Designing a minibinder against a bacterial xylose isomerase-like TIM barrel protein

A tryptophan, with an asparagine on one side and a pair of serines on the other, is the landmark of this site on the target, a bacterial xylose isomerase-like TIM barrel domain-containing protein. It sits in one of several loops that make up most of the surface facing our 66-residue helical minibinder. All the structures here are computed, and every effect on binding is a judgment drawn from a predicted interface, with nothing measured.

Target sequence: MKIGMITDSLGNLSFEEMLRASAEFGLETLEFACGNWSSAPHINLAAMLDSAAARSEFVAKVQDHGLTIAALNCSGNPLHPGSQGKKHHQVTQDTIRLASLMGIDRVVMMSGLPGGPGDANPNWIITDWPPECADIQRYQWDDCIIPYWRDLVKFSNNLGISKLCLELHGHQAVYNVHTLFRLRDAVGETVGANYDPSHPMWMGADPIAAVRKLGSAIYYVHAKDTRVEPIPAGIDGTLDARAPNHYAERAWNYITLGYGHGELWWRQFCTALEQVGYDDVLSIEHEDMILSPMEGMRKSVALLRNVAINLA

Starting binder: MTRLQELFDLSEEDARWVKQIFAKAKGNALDDADLDDPENVAAVRKMVELTRENGLTFGIVYRMFR

The predicted pose of the binder on its target:
């Protein structure tokens, strides 16, 4: 397994500073976010599309630090019913186009989430009740999600990009193993998982069991941890809409690797990945209200060095 | 010297922090054209002024106040 990072984890650093820090940590590979919900701190999507020289210079700088490029990222909501959906769709297509031009075989993203009929905002249907939930879900899947993804898969395959890595994430149409397989059954194996265990951790799933079920559908992995807080989660459960700055009161928090789940849990997670044949990147995504980006990255790399299988 | 740096007297690093804070808060990257919208300028100004008035860094604000 390779240790990598989505560079947004060091988004406060310049491109050159980020490359030096990544080499110092002993990272092997990088994931670059190109827009949408990312500020795109280390890559200029438009400039990279317009210039072969810009693409060559970018790759050369990354390689000069002993690093490779594992993936591009365009996580967003291209199914948003408002103008954001169109903007995010354009960035999604442009990111896939850039991956093709650069010879990068994976694009990390999210499924998106439509509204119900006539809605101005996305609508995350996760219960069978009230009675309209079934009809809204049928509309969302039949009229929005499947048609969009059929077209995007065709677009992606025509550019030679056969791995669209969907993060199983909250407030998305694809948020668990079942919904990923529903989409794959409809649009084929170009769609696979970016498996980030931090999201199923708060949703009450077992990521180790999920890895075994997903099998060869795992195309990419985000290494990110969640701490489920025993007292508030024990009182209210894990459905919690409070902002992250309420970390002392929330039912769960994103946290630096090892502060939510110990080394034994991460050994078991890596063992499950190896058992299903995943031997590729563990891409660290640092998001923590306490530890700084540099300390969080240092500690996350140290943990993964101890638990990852066959790392060089 | 980006337009964001000039409007708010920000270093390169502080401008990168401000962009990250904006992307998390608004769900879109902040580009130069977005600074033509008075609502975006007002939101950034409020965040910058509160950070400076309280003696905080933008890195701390990114982690604590989102």
């Amino acid at each position: 397994m390779k240790i990598g990072m989505i560079t947004d984890s060091l988004g406060n650093l310049s491109f050159e500073e980020m490359l030096r820090a990544s080499a110092e940590f002993g990272l092997e590979t990088l994931e670059f976010a190109c827009g949408n919900w990312s500020s795109a701190p280390h890559i200029n999507l438009a400039a990279m599309l317009d210039s072969a020289a810009a693409r060559s210079e970018f790759v050369a700088k990354v390689q000069d630090h002993g690093l490779t490029i594992a993936a591009l990222n365009c996580s967003g909501n291209p199914l948003h019913p408002g103008s954001q959906g169109k903007k995010h769709h354009q960035v999604t297509q442009d990111t896939i186009r850039l991956a093709s031009l650069m010879g990068i075989d994976r694009v990390v993203m999210m499924s998106g989430l439509p509204g119900g009929p006539g809605d101005a905002n996305p609508n995350w249907i996760i219960t069978d009740w009230p009675p309209e939930c079934a009809d809204i879900q049928r509309y969302q899947w039949d009229d929005c999600i499947i048609p969009y993804w059929r077209d995007l898969v065709k677009f992606s395959n025509n550019l030679g990009i056969s791995k669209l890595c969907l993060e199983l994430h909250g407030h998305q149409a694809v948020y668990n193993v079942h919904t990923l397989f529903r989409l794959r059954d409809a649009v084929g194996e170009t769609v696979g998982a970016n498996y980030d265990p931090s999201h199923p951790m708060w949703m009450g799933a077992d990521p180790i069991a999920a890895v075994r079920k997903l099998g060869s559908a795992i195309y990419y992995v985000h290494a990110k941890d969640t701490r489920v807080e025993p007292i508030p989660a024990g009182i209210d459960g894990t459905l919690d809409a409070r902002a992250p700055n309420h970390y002392a009161e929330r039912a769960w928090n994103y946290i630096t690797l090892g502060y939510g789940h110990g080394e034994l849990w991460w050994r078991q997670f890596c063992t499950a990945l190896e058992q299903v044949g995943y031997d590729d990147v563990l891409s660290i995504e640092h998001e923590d209200m306490i530890l700084s980006p540099m300390e969080g990255m240092r500690k996350s790399v140290a943990l993964l060095r101890n638990v990852a299988i066959n790392l060089a | 010297m980006t337009r964001l740096q000039e409007l708010f007297d920000l270093s390169e690093e502080d401008a990168r922090w401000v962009k990250q804070i904006f992307a998390k808060a608004k769900g879109n990257a902040l580009d130069d054209a977005d600074l033509d919208d008075p609502e975006n300028v007002a939101a950034v100004r409020k965040m910058v002024e509160l950070t400076r008035e309280n003696g905080l860094t933008f890195g701390i604000v990114y982690r604590m106040f989102r």

In the starting model, the binder's second helix runs along two target loops. Binder E13, R16 and W17 gather around target N12, binder Q20 meets target G11, and binder A23 rests against target S39, two residues on from the tryptophan, W37. Near the binder's C-terminus, R63 and R66 reach target S292 and P244, respectively. Each step makes one or more substitutions in the parent, meaning the best design so far.

Step 1. The predicted effect of A23R is a large drop in target engagement relative to the parent. The alanine lies against target S39, whereas the arginine variant cannot be placed on the target with any confidence. Arginine is far longer and carries a charge, so the likely trouble is a lack of room where the helix meets this loop. The starting design remains the parent.

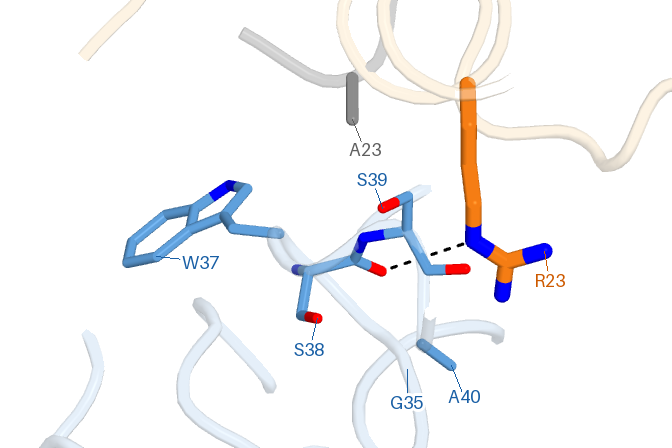
Close-up of A23R with target W37, S38, S39 and A40, showing the old side chain in gray, the new one in orange and the target's residues in blue. These views use one predicted model apiece and draw its polar contacts as dashes; the text counts only contacts that most of the models share.

Step 2. Introducing K26E into the binder increases its predicted affinity for the target. Lysine and glutamate alike only graze target Q84, so the direct contacts do not explain the gain. Elsewhere, binder E13 settles against target N12, binder W17 against target P293, and binder A23 against target S38. Meanwhile the binder gives up the K24 salt bridge to target E287, the N28 hydrogen bond to target H88, and the R66 contact with target P244. Reversing the charge may let the binder seat itself a little differently. K26E is carried forward.

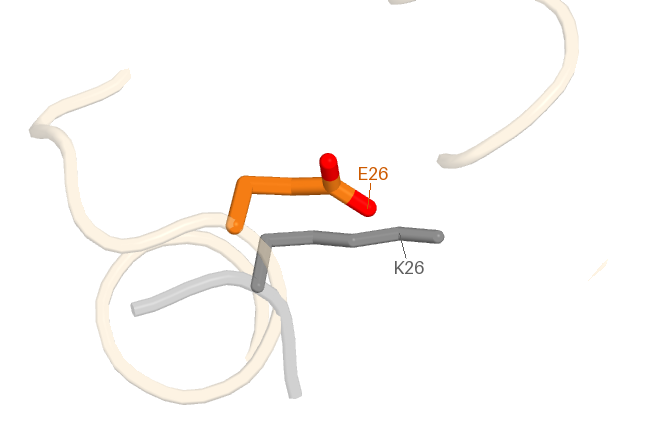
Close-up of K26E, with no target residue near enough to be drawn.

Step 3. Swapping in R63L is expected to leave an about equally good binder. In the parent, this fifth-helix arginine leans on target D288 and M289 and hydrogen-bonds to the M289 backbone. Leucine cannot make that bond with its side chain, but it stays against M289 and touches target E287. Nonpolar contact with the methionine seems an adequate trade. With nothing gained, the parent keeps R63.

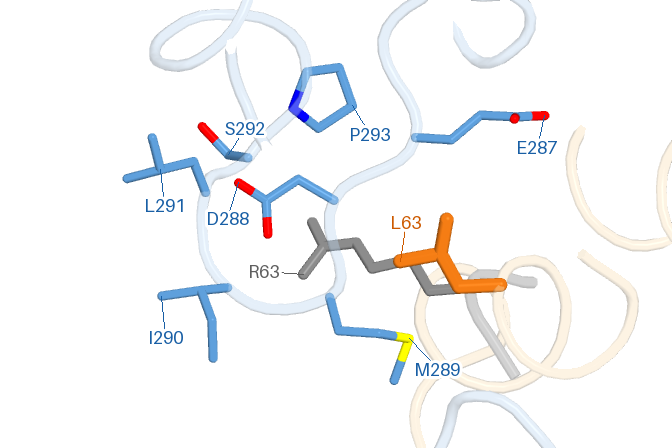
Close-up of R63L with the target stretch from E287 to P293.

Step 4. The pair Q20T+R63K is computed to be unfavorable for binding. Binder Q20 touches target G11 and hydrogen-bonds to its backbone, while binder R63 does the same with target M289; the variant has no reliable placement. Threonine is shorter and β-branched, and may fail to reach G11. The tolerance for leucine at 63 casts some suspicion on position 20, but neither substitution is tested alone, and both are dropped.

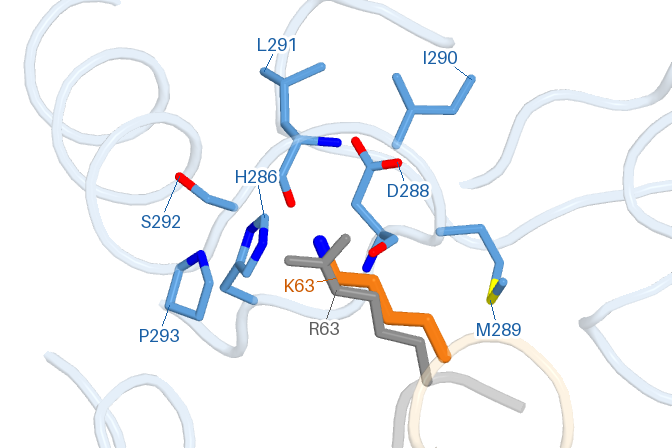
Close-up of R63K with target H286 and D288 through P293, the variant laid onto the earlier design's pose.

Step 5. As for R16K+R66Y, the binder is predicted to end up binding worse. Binder R16 lies across target N12, L13 and S14, hydrogen-bonds to the N12 backbone and pairs with target E17. Binder R66, in this parent, forms salt bridges with target E285 and E287, although the like charge of target K224 is close by. The variant's position on the target is uncertain. Lysine lacks arginine's broad, flat hydrogen-bonding head and tyrosine lacks its charge, so either could be responsible. The parent stands.

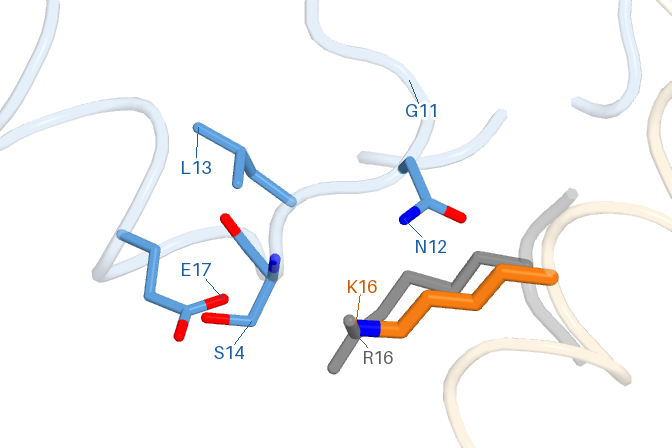
Close-up of R16K with target G11, N12, L13, S14 and E17.

Step 6. The modelled interface after R66K is plausibly less stable. Lysine still touches target E287, but the salt bridges to E285 and E287 are gone, and a new contact between binder N28 and target K87 does not make up the difference. In this parent a positive charge alone is apparently insufficient, perhaps because arginine's guanidinium group can span neighboring carboxylates more readily. R66 stays.

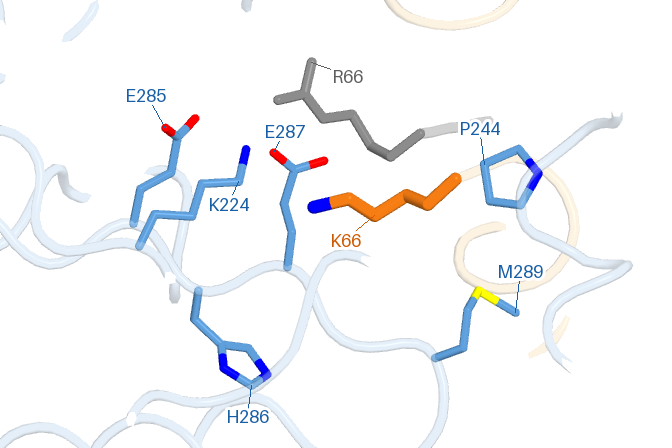
Close-up of R66K with target K224, P244, E285, E287 and M289.

Step 7. With A23Y, predicted target engagement falls far below the parent's. The alanine nestles against both S38 and S39 of the target, and with tyrosine there the model finds no convincing arrangement of the complex. An aromatic ring probably holds the helix away from the serine loop, much as arginine may have done. The substitution is discarded.

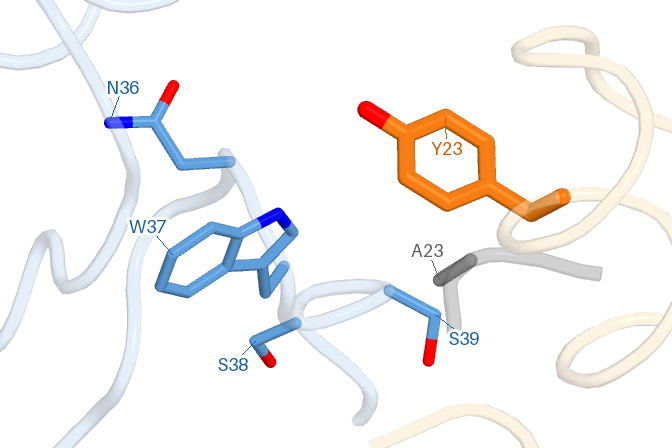
Close-up of A23Y with target N36, W37, S38 and S39.

Step 8. Introducing R16V+W17S sharply decreases the binder's predicted affinity. Binder R16 supplies its backbone hydrogen bond to target N12 and its salt bridge to target E17, while binder W17 lies against target N12 and P293. No trustworthy pose emerges for the variant. Valine cannot form those polar interactions, and serine offers little of the flat surface that suits a proline ring. The pair presumably strips this patch of its grip, though the two contributions cannot be separated. Neither is kept.

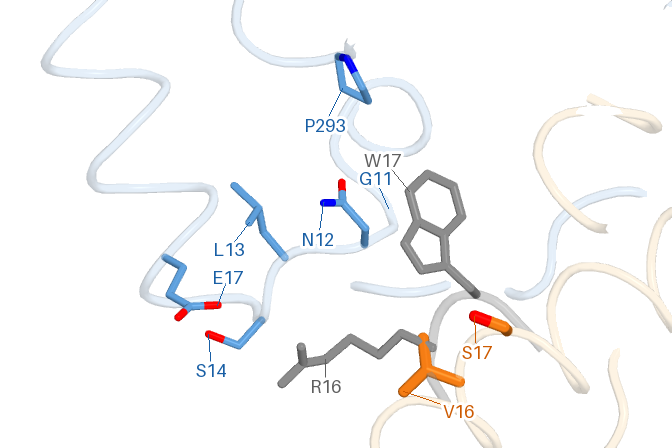
Close-up of R16V+W17S with target G11 through S14, E17 and P293.

Step 9. Swapping in N28F is predicted to make a much stronger binder. The asparagine, in the loop after the second helix, only brushes target N36, K87 and H88. With phenylalanine, the main chain at this position hydrogen-bonds to the main chain of target N36, while binder R63 loses its contact with target D288. Since the new bond does not involve the ring, the side chain may act indirectly, favoring a loop shape that brings the two backbones together. This design becomes the parent, carrying K26E+N28F.

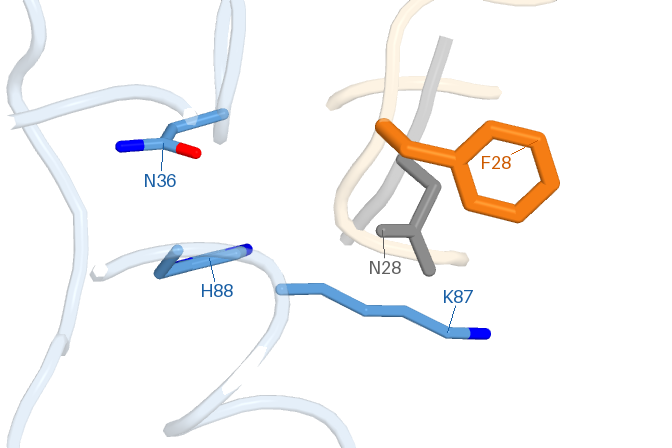
Close-up of N28F with target N36, K87 and H88.

Step 10. A23L is computed to be strongly unfavorable for binding. Alanine's fit against target S38 and S39 gives way to a complex that cannot be modelled with confidence. Leucine is uncharged and comfortable in a helix, which makes its bulk the likeliest problem. The parent keeps its alanine.

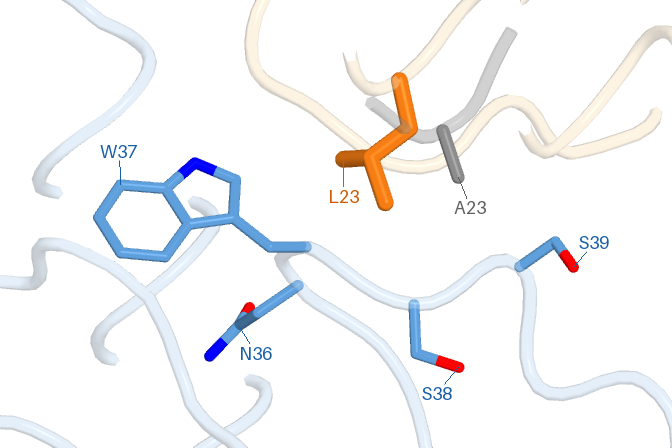
Close-up of A23L with target N36, W37, S38 and S39.

Step 11. With A23I+R63E, the binder is expected to bind far worse. The parent has A23 against the target serines and R63 touching and hydrogen-bonding to target M289; the variant has no well-defined pose. Isoleucine adds bulk where larger residues have already fared badly, and glutamate brings negative charge toward target E287 and D288. The former might suffice, but this step cannot apportion the loss. Both are dropped.

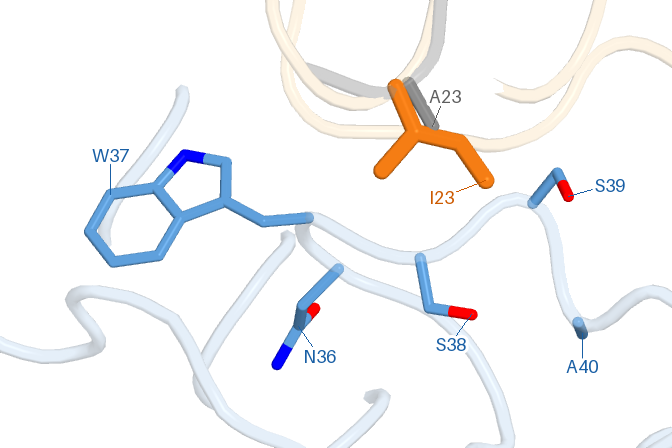
Close-up of A23I with target N36 through A40, the variant laid onto the earlier design's pose.

Step 12. The predicted interface after A23V is plausibly much less stable. Here there is a pose to inspect: valine keeps the contacts with target S38 and S39 and also reaches target W37, but the main-chain hydrogen bond between binder F28 and target N36 is lost. Even this modest enlargement seems to push the adjoining binder loop out of position, so the extra contact is a poor bargain. The parent is unchanged.

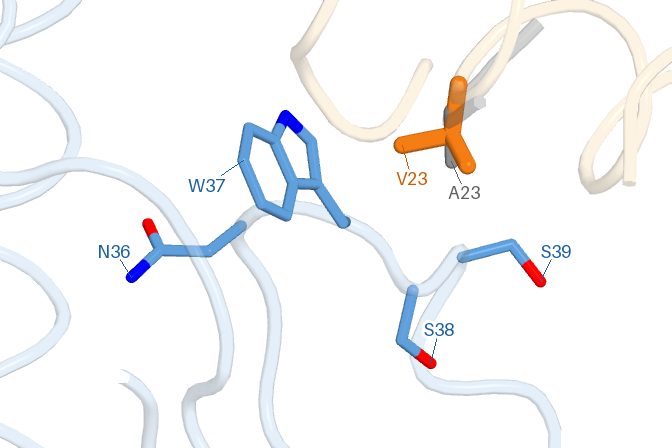
Close-up of A23V with target N36, W37, S38 and S39.

Step 13. The computed effect of A23G is a steep reduction in target engagement. Glycine removes the methyl group that rests on target S38 and S39, and the binder no longer docks convincingly. Crowding cannot account for this. More likely the methyl fills a small space that needs filling, or glycine's flexibility loosens the helix. Alanine is retained.

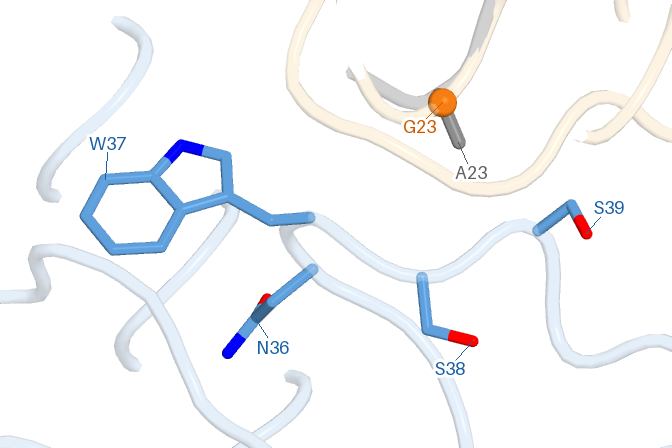
Close-up of A23G with target N36, W37, S38 and S39.

Step 14. Introducing M64A leaves the predicted affinity essentially unchanged. Methionine and alanine both touch target N245, which suggests that the long side chain adds little. Binder K24 also comes to lie against target W37 and hydrogen-bond to its backbone, with no evident net benefit. The parent keeps M64.

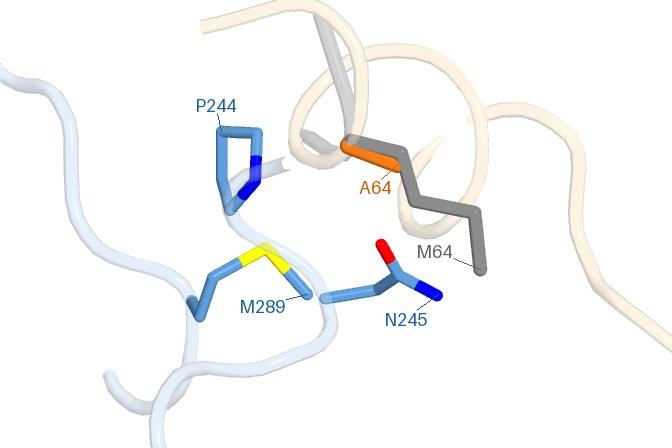
Close-up of M64A with target P244, N245 and M289.

Step 15. Swapping in Q20M+Y62E is predicted to give a stronger binder. In this parent, binder Q20 touches target G11 without its earlier hydrogen bond, and methionine maintains that contact. Neither tyrosine nor glutamate at binder position 62 engages the target consistently. A flexible nonpolar chain may suit the exposed glycine backbone better than an unpaired amide, but the contacts do not explain the gain, and it belongs to the pair. Both substitutions are carried forward.

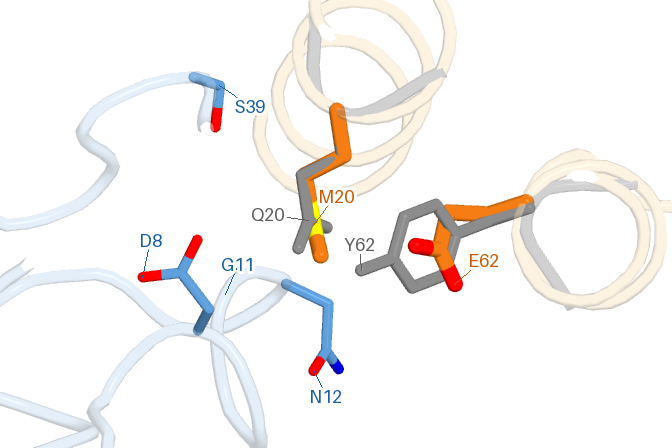
Close-up of Q20M+Y62E with target D8, G11, N12 and S39.

Step 16. As for R66V, the binder is predicted to bind about as well as before. By now the arginine touches target E287 without the salt bridges it made in step 6. Valine keeps that contact and adds target P244 and Y254, whose rings suit a nonpolar neighbor. There is probably less to lose here than there was with lysine in the earlier parent. R66 is retained.

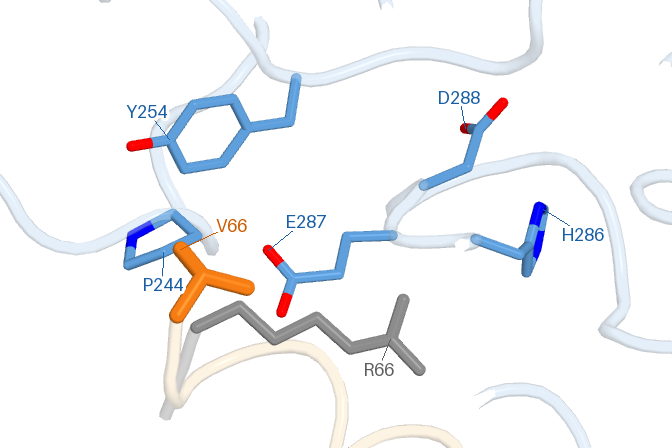
Close-up of R66V with target P244, Y254, H286, E287 and D288.

The best design is the one from step 15, carrying Q20M+K26E+N28F+Y62E. It is predicted to bind far better than the starting design, and its interface is modelled with confidence.

Final binder: MTRLQELFDLSEEDARWVKMIFAKAEGFALDDADLDDPENVAAVRKMVELTRENGLTFGIVERMFR

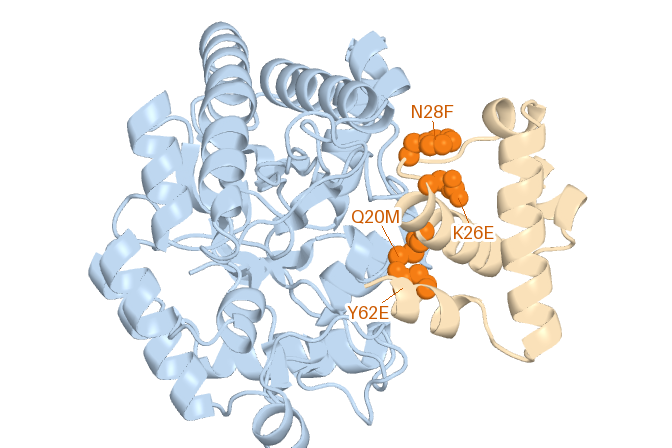
The whole final complex, with the target in pale blue, the binder in pale orange and the side chains that differ from the start as orange spheres.

The predictions favor, above all, alanine at binder position 23, against target S38 and S39; every replacement tried, larger or smaller, is heavily penalized. They also favor phenylalanine at 28, in a binder loop that makes backbone hydrogen bonds from F28 to target N36 and from G27 to target H88. Around target N12, the preferred arrangement retains binder E13 and R16 for hydrogen bonding and W17 for a broad surface extending to target P293, although R16 and W17 are only ever changed alongside another substitution. Glutamate is favored over lysine at binder position 26, and methionine at 20, against target G11, is favored together with glutamate at 62.

The binder's C-terminal contacts look more forgiving: leucine at 63, alanine at 64 and valine at 66 each leave predicted binding about level in the parent tested. What the predictions discourage is any change of size at 23, shrinking 16 and 17 together, and substituting lysine for R66 where that arginine bridges the target's glutamates.